The target is a MafI family immunity protein from Pseudomonadota.

Target sequence: MNVDYQEIEKNFSELIISLSKVFTSEEINEITEFIGYGEYGLALDTVIDIITEENKEISHDNLSIIVKLSNIMGLETGVIIDKIARHIC

Starting antibody Fv, numbered sequentially along each chain: VH: DVQLQQSGAELVRPGASVKLSCKASGYTFTYYAMHWVKQTPVHGLEWIGAIIPAADVTAYSQKFKGKATKTADKSSSTAYMELRSLTSEDSAVYYCTISDVIKLFLEYWGQGTLVTVSS VL: DIVMTQSPKSMSMSVGERVTLSCKASENIRYYLSWYQQKPEQSPKLLIYGASNRHTGVPDRFTGSGSATDFTLTLSSVQAEDLADYYCGQVRFLTATFGAGTKLELK

Here is the predicted structure of the unmutated complex.
């Protein structure tokens, strides 16, 4: 599988903007630190962990971007959806 | 490519308000944070605040809360900053500048707007 | 808030001399440090981002280094066109802060 890091970073930018109403600046800085190191898997794990551990309510638009990222990165999308489904409003 | 065109110089009286504008071109307005920066000889560059137009999210330096209000018009790719209750301490050059929300540096700067508050 | 402390406040140099400017952050900012150049009557211009990466068009004589709290900007051989104010700054999500600047003057 060929990984397009520019496409991943575009979608992370869109996700960060979309989450900016729900996540604190400190939470967002945690995600961008992993992105800065090229640790995109850890960045997405951090998003998922914040949603679940801080009991965030997220939009369908947030979910759509998370699913898109998981697909681009070759992750188990169904597992990710199961973890956060009850947080979608 | 990327250009930030700011509104012209302002000469205003104490107690008045002024609304500055910053028109962006050559990039996707929604993927950037627009920052405002004040410059005086005494204090150098001072960050005022930022807005993400797509999310309508704003942040302000504690010093400038109550002084500055930021808005944006996505259809015209223009950010605005209103300064209220002007005093001589508000006389400065004001810049708009942008950062990518994940790369986190101020890449492009407007030409600056001089605001002079005189009695 | 993060405080950025620059030194020296100003310096006078001859063409060809090596110059080192200092920037210290009040807390660990990793490598999220940028350097800006502002020539007289101009807006600031990005020189260095991520502590050590030259922005497009920046001459090789400019070198950024450091991490965590202590950062430097080095000019290996000062040129006449380098007369400017130099600011360090850090940017995080929806926040930024700047040092007070260093004025570089030529003798």
């Amino acid at each position: 599988m060929n990984v397009d890091y520019q496409e991943i970073e575009k979608n992370f930018s869109e996700l960060i903007i979309s989450l900016s109403k729900v996540f604190t600046s400190e939470e967002i800085n945690e995600i961008t630190e992993f992105i800065g190191y090229g640790e995109y898997g850890l960045a997405l794990d951090t998003v998922i962990d914040i949603i679940t551990e801080e009991n965030k309510e997220i939009s369908h638009d947030n979910l759509s971007i998370i699913v898109k990222l998981s697909n681009i990165m070759g992750l188990e999308t169904g597992v990710i959806i199961d973890k956060i489904a009850r947080h979608i409003c | 490519d990327v250009q930030l065109q700011q509104s012209g110089a302002e000469l205003v009286r104490p107690g008045a308000s002024v609304k500055l504008s910053c028109k962006a071109s050559g990039y996707t307005f929604t993927y950037y944070a627009m920052h405002w920066v004040k410059q005086t000889p005494v204090h150098g560059l001072e960050w005022i605040g930022a807005i993400i137009p797509a999310a309508d999210v704003t942040a302000y330096s504690q010093k400038f809360k109550g002084k500055a209000t930021k808005t944006a018009d996505k259809s015209s790719s223009t950010a605005y900053m209103e300064l209220r209750s002007l005093t001589s301490e508000d006389s400065a050059v004001y810049y708009c500048t942008i950062s990518d929300v994940i790369k986190l540096f101020l890449e492009y700067w407007g030409q600056g707007t001089l605001v002079t508050v005189s009695s | 808030d993060i405080v950025m402390t620059q030194s020296p406040k100003s310096m006078s140099m001859s063409v060809g001399e090596r110059v080192t400017l200092s920037c210290k952050a009040s807390e660990n900012i990793r490598y999220y440090l940028s350097w800006y150049q502002q020539k007289p009557e101009q807006s600031p211009k990005l020189l260095i981002y991520g502590a050590s990466n030259r922005h497009t068009g920046v001459p090789d004589r400019f070198t950024g280094s450091g991490s965590a709290t202590d950062f430097t900007l080095t000019l290996s051989s000062v040129q006449a066109e380098d007369l400017a104010d130099y600011y360090c700054g850090q940017v995080r999500f929806l926040t930024a802060t700047f040092g007070a600047g260093t004025k570089l003057e030529l003798k």

All structures and outcomes here are computed rather than measured, so experiments could tell a different story.

What does light Y31I do in CDR-L1? It is predicted to be neutral, so the starting design remains the reference, the best design so far. Isoleucine still rests against target Tyr37 but cannot keep the tyrosine's hydrogen bond to the target Gly36 backbone. That bond seems dispensable, as do those lost from light Arg30 and Tyr32.

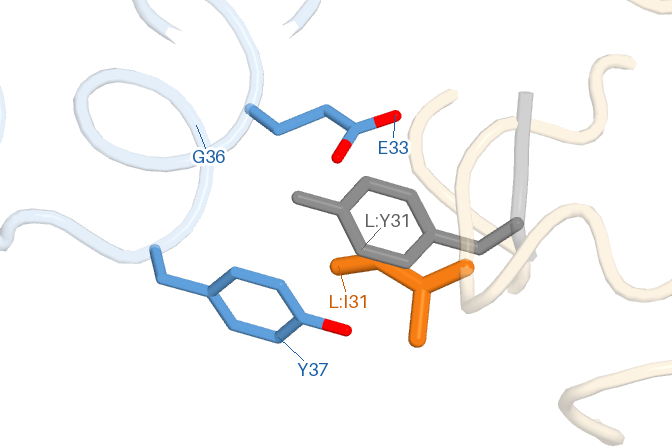
Light Y31I near target Glu33, Gly36 and Tyr37, with the old side chain gray, the new one orange and target residues blue. Throughout, dashed lines are the polar contacts of just the one model drawn; the text counts only contacts that most of the models share.

How does heavy K103Y fare in CDR-H3? Predicted binding is about the same, and the reference stays. Lysine only grazes target Glu9, whereas tyrosine packs against it and forms a hydrogen bond, so added contact need not bring a gain.

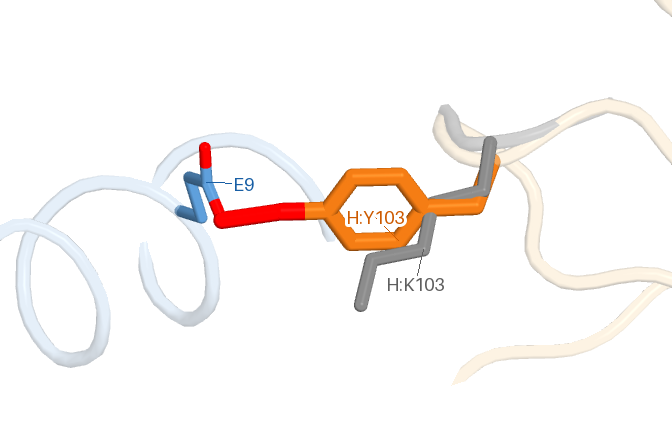
Heavy K103Y beside target Glu9.

What follows from light Y32F in CDR-L1? This substitution is predicted to boost binding and enters the reference. Removing the hydroxyl ends a hydrogen bond to the target Thr32 backbone, but the ring now lies against target Gly36 and Tyr37 as well as Glu33. Heavy Leu104 also reaches target Thr32 and Glu33. Closer packing here may outweigh the losses, which include heavy Val57's contacts.

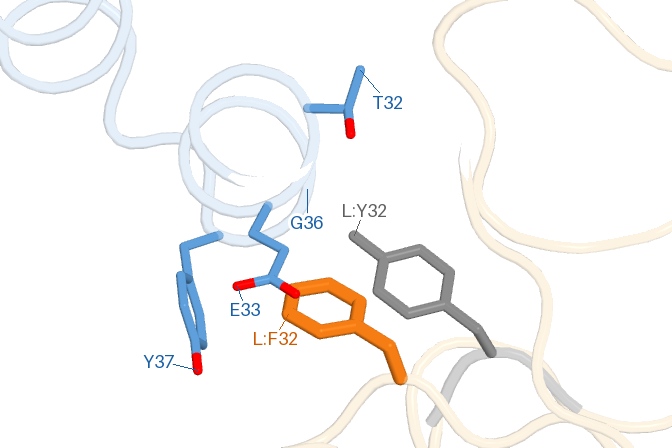
Light Y32F with target Thr32, Glu33, Gly36 and Tyr37.

What about heavy I52Y in CDR-H2? It is predicted to destabilize the complex severely and is dropped. Isoleucine only brushes target Ile17, and the variant cannot be placed reliably. The ring may be too bulky, but there are no dependable contacts to confirm this.

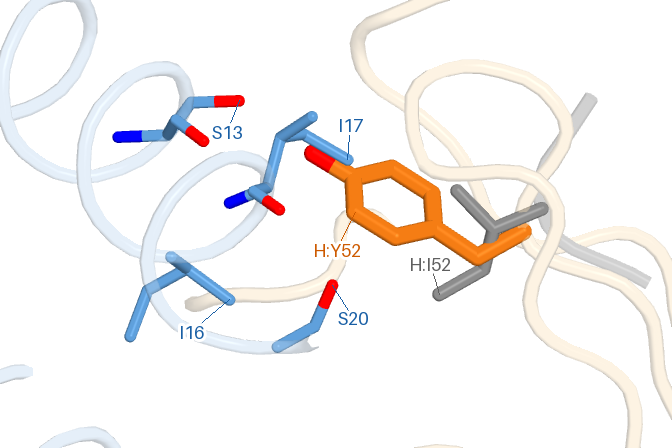
Heavy I52Y laid onto the reference pose, near target Ser13, Ile16, Ile17 and Ser20.

How does heavy I52S/I102Y compare with the reference? The pair is expected to hurt greatly and is not kept. In CDR-H3, heavy Ile102 had nestled among target Glu9, Ser13, Ile16 and Ile35. Tyrosine might crowd that site, but the variant's pose is uncertain and either substitution could be responsible.

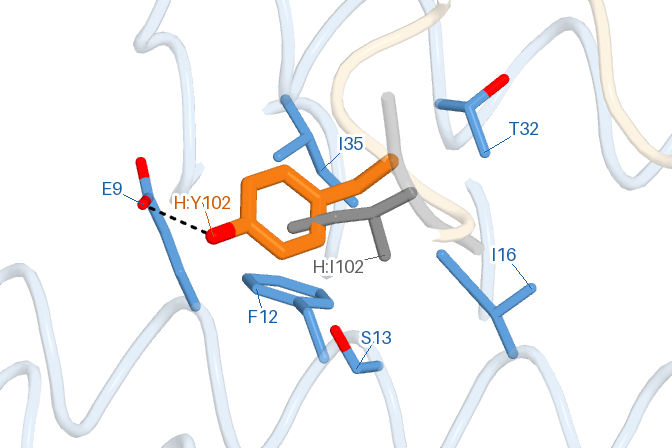
Heavy I102Y among target Glu9, Phe12, Ser13, Ile16 and Ile35.

What happens with heavy Y31N/I102R? This variant is predicted to bind far worse, again without a trustworthy pose, and the reference stands. It replaces both the CDR-H1 ring covering target Ser13, Glu14 and Ile17 and the isoleucine against target Ile16 and Ile35. Placing a charge beside those nonpolar residues could be costly, though this step does not isolate the cause.

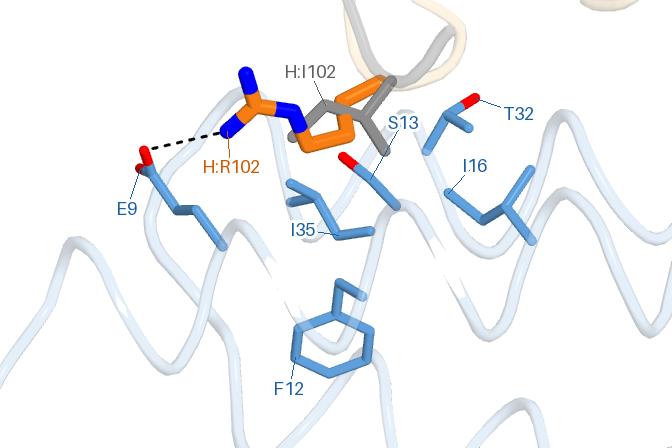
Heavy I102R among target Glu9, Phe12, Ser13, Ile16 and Ile35.

What is the effect of light R30Y in CDR-L1? It is expected neither to help nor to hurt, so arginine stays. The salt bridge to target Glu33 gives way to ring packing, and contact with target Tyr37 persists. Gains elsewhere, including a hydrogen bond from heavy Tyr31 to target Glu14, may offset the lost bridge and heavy Leu104's lost packing.

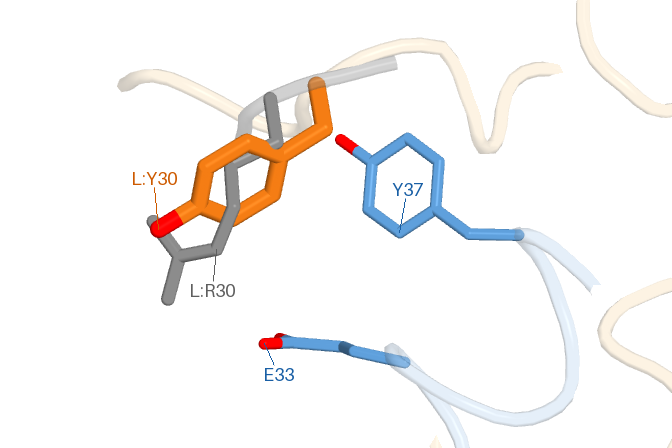
Light R30Y beside target Glu33 and Tyr37.

Where does heavy T30D, in CDR-H1, leave the design? The prediction is neutral, and threonine is retained. Aspartate turns a faint contact with target Lys10 into a salt bridge, whose benefit may be cancelled by the cost of drawing charges out of water.

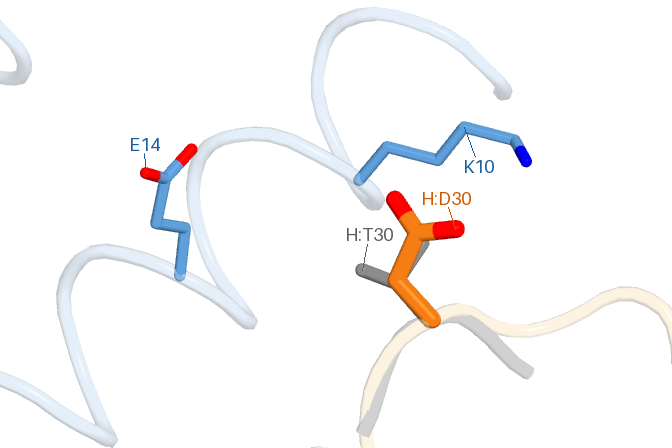
Heavy T30D near target Lys10 and Glu14.

What comes of heavy Y31D/light Y31I? Together they are predicted to stabilize the complex, and both join the reference. Heavy Asp31 gives up the tyrosine's packing on target Ser13, Glu14 and Ile17, merely skimming the last, while light Ile31 maintains contact with target Tyr37. The contacts do not explain the gain. Light Y31I was neutral alone, but on an earlier reference, so the credit remains uncertain.

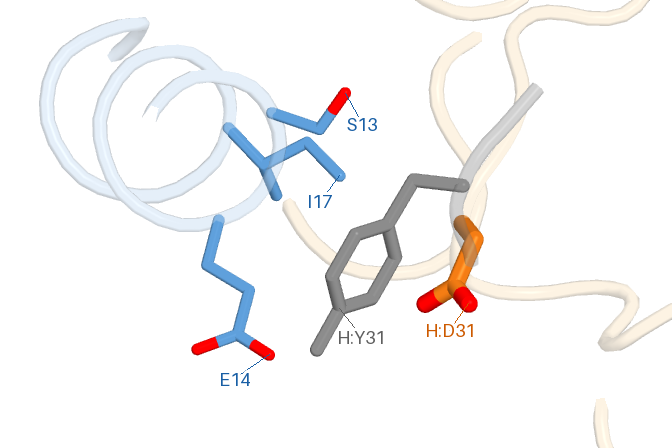
Heavy Y31D with target Ser13, Glu14 and Ile17.

How does light R92N play out in CDR-L3? It is predicted to be strongly deleterious and is discarded. Asparagine still meets target Asn29 but loses the salt bridge to target Glu33. This charge pair appears much more important than the one made by light Arg30, where tyrosine could stand in.

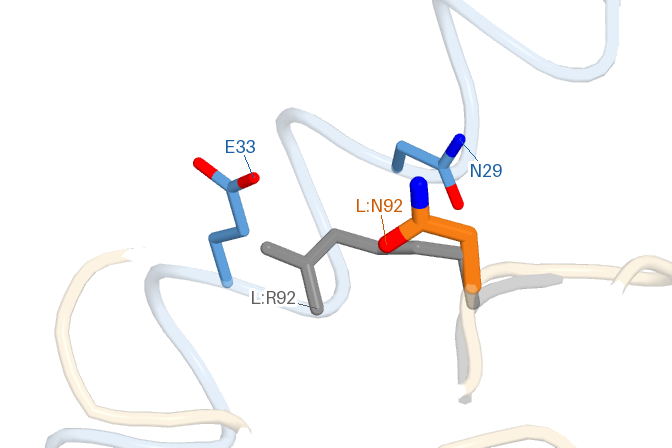
Light R92N beside target Asn29 and Glu33.

What does heavy D31F/V101L bring? The combination is predicted to diminish binding sharply, leaving the reference unchanged. Heavy Phe31 gains packing on target Glu14 and Ile17. In CDR-H3, heavy Leu101 keeps valine's contacts with target Ile16 and Ile17 but loses Ser13, and heavy Ile102 parts from target Ile16. Leucine may unsettle the loop, although its effect cannot be separated from phenylalanine's.

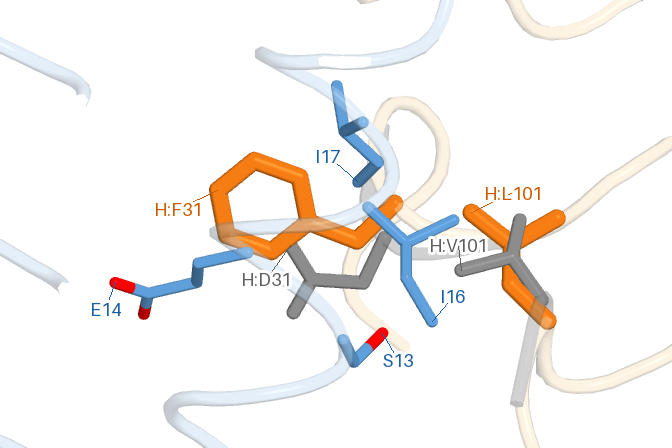
Heavy D31F/V101L with target Ser13, Glu14, Ile16 and Ile17.

And heavy I102T? It is expected to hurt, so isoleucine remains. Threonine still touches target Phe12, Ser13 and Ile35 but no longer reaches Glu9 or Ile16. A smaller, more polar side chain probably fills this largely hydrophobic site less well.

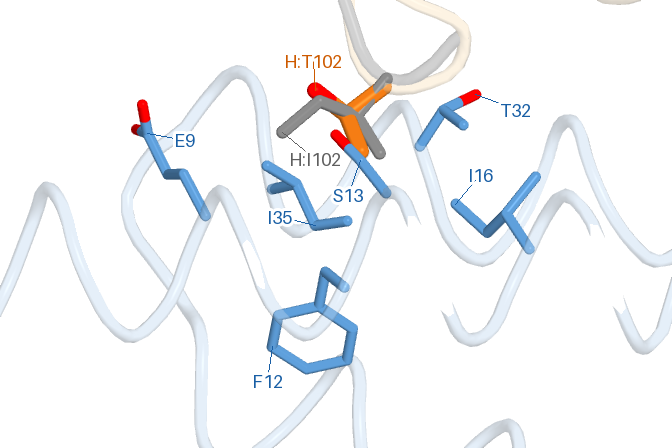
Heavy I102T among target Glu9, Phe12, Ser13, Ile16 and Ile35.

What changes with light F93N in CDR-L3? The variant is predicted to bind worse and is set aside. Asparagine hydrogen bonds to target Ser25 and preserves both the packing on target Ile28 and the backbone hydrogen bond to target Asn29. The new bond apparently cannot repay the loss of the ring's contact with target Ile16 and Ser20.

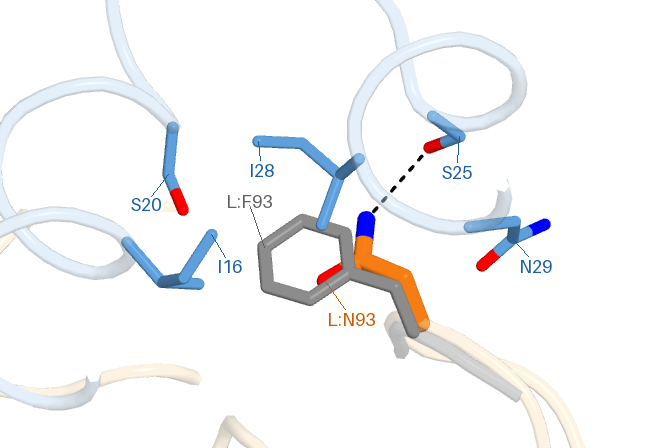
Light F93N with target Ile16, Ser20, Ser25, Ile28 and Asn29.

How does heavy T30V/V101I turn out? It is predicted to be deleterious and is not carried forward. Heavy position 30 hardly meets target Ile17 with either residue. Heavy Ile101, like leucine before it, loses target Ser13, while heavy Asp100 loses its hydrogen bond to that serine and heavy Ile102 leaves target Ile16. The repeated pattern suggests a space sized for valine, though neither step changes it alone.

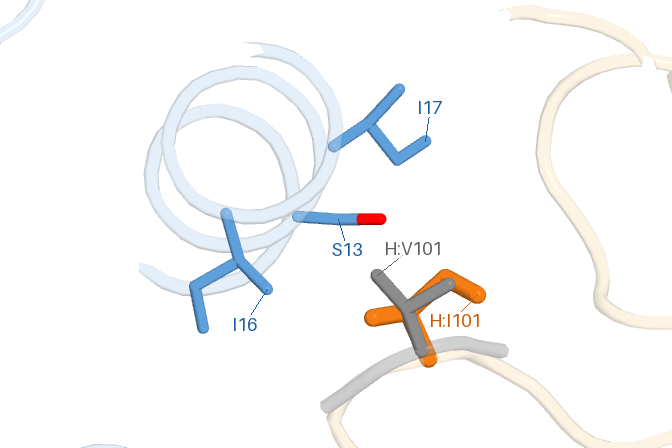
Heavy V101I against target Ser13, Ile16 and Ile17.

What results from heavy V57L/light F93Y? The pair is predicted to be beneficial and gives the new reference. In CDR-H2, leucine touches target Ser20 as valine did. Light Tyr93 loses target Ser20 but retains Ile16, Ser25, Ile28 and the backbone bond to Asn29. Heavy Leu104 regains target Glu33, while heavy Ile52 and Ile102 shed some packing. These mixed shifts neither explain the gain nor assign it to one substitution.

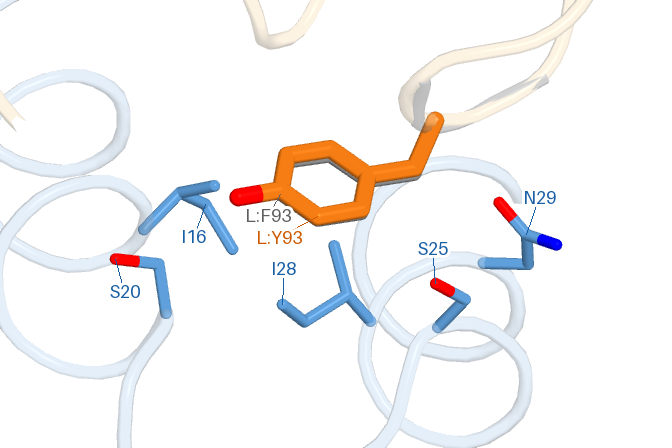
Light F93Y with target Ile16, Ser20, Ser25, Ile28 and Asn29.

What does heavy D31H do? Histidine is expected to help and is adopted into the reference. Aspartate makes only glancing contact with target Lys10, Glu14 and Ile17, whereas histidine settles against Glu14 and Ile17 and removes a negative charge near the glutamate. Tyrosine and phenylalanine also packed here, so contact alone may not be the reason; a compact, polar ring may suit this mixed surface.

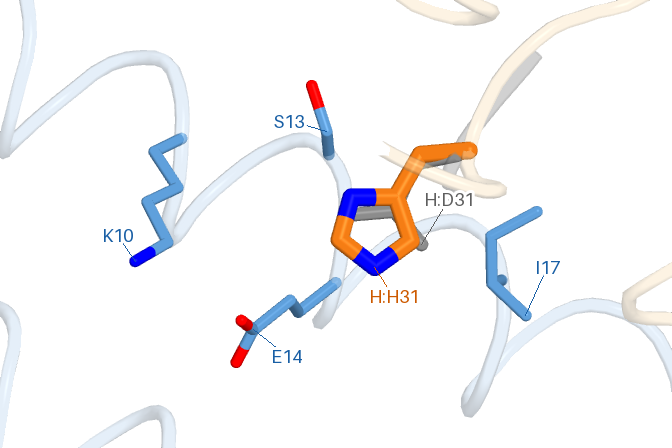
Heavy D31H near target Lys10, Ser13, Glu14 and Ile17.

How does light Y93T fare? It is predicted to diminish binding, and tyrosine stays. Packing on target Ser25 and Ile28 and the backbone bond to Asn29 give way to faint contacts with target Ile28, Asn29 and Thr32. As with asparagine, a small side chain seems unable to replace the ring.

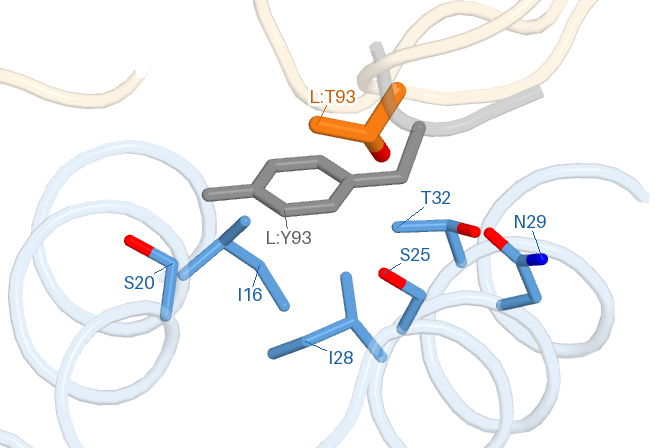
Light Y93T with target Ser25, Ile28, Asn29 and Thr32.

The best design overall carries heavy Y31H/V57L and light Y31I/Y32F/F93Y. It is predicted to bind far better than the starting antibody, with a confidently modelled interface.

Final sequence: VH: DVQLQQSGAELVRPGASVKLSCKASGYTFTHYAMHWVKQTPVHGLEWIGAIIPAADLTAYSQKFKGKATKTADKSSSTAYMELRSLTSEDSAVYYCTISDVIKLFLEYWGQGTLVTVSS VL: DIVMTQSPKSMSMSVGERVTLSCKASENIRIFLSWYQQKPEQSPKLLIYGASNRHTGVPDRFTGSGSATDFTLTLSSVQAEDLADYYCGQVRYLTATFGAGTKLELK

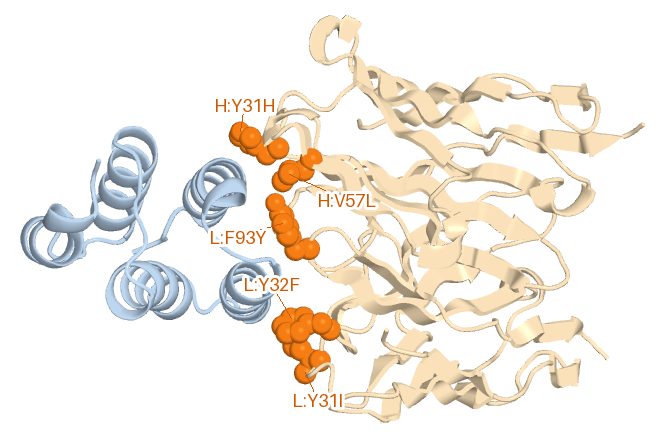
The whole final complex, with the target pale blue, the binder pale orange and side chains that differ from the start as orange spheres.

On this helical target surface, the predictions favor a hydrophobic CDR-H3: heavy Val101 against target Ser13, Ile16 and Ile17, and heavy Ile102 against target Phe12 and Ile35, supported by heavy Asp100's hydrogen bond and heavy Leu104's packing. They also favor light Arg92 paired with target Glu33, light Phe32 over target Gly36 and Tyr37, an aromatic ring at light 93 against target Ser25 and Ile28, and histidine over aspartate at heavy 31.

They argue against losing the light Arg92 salt bridge, placing small polar residues at light 93 or heavy 102, and putting tyrosine at heavy 52. Enlarging heavy Val101 or Ile102 also looks unfavorable, though that evidence comes only from paired substitutions. New polar bonds to target Glu9 or Lys10 bring no predicted advantage.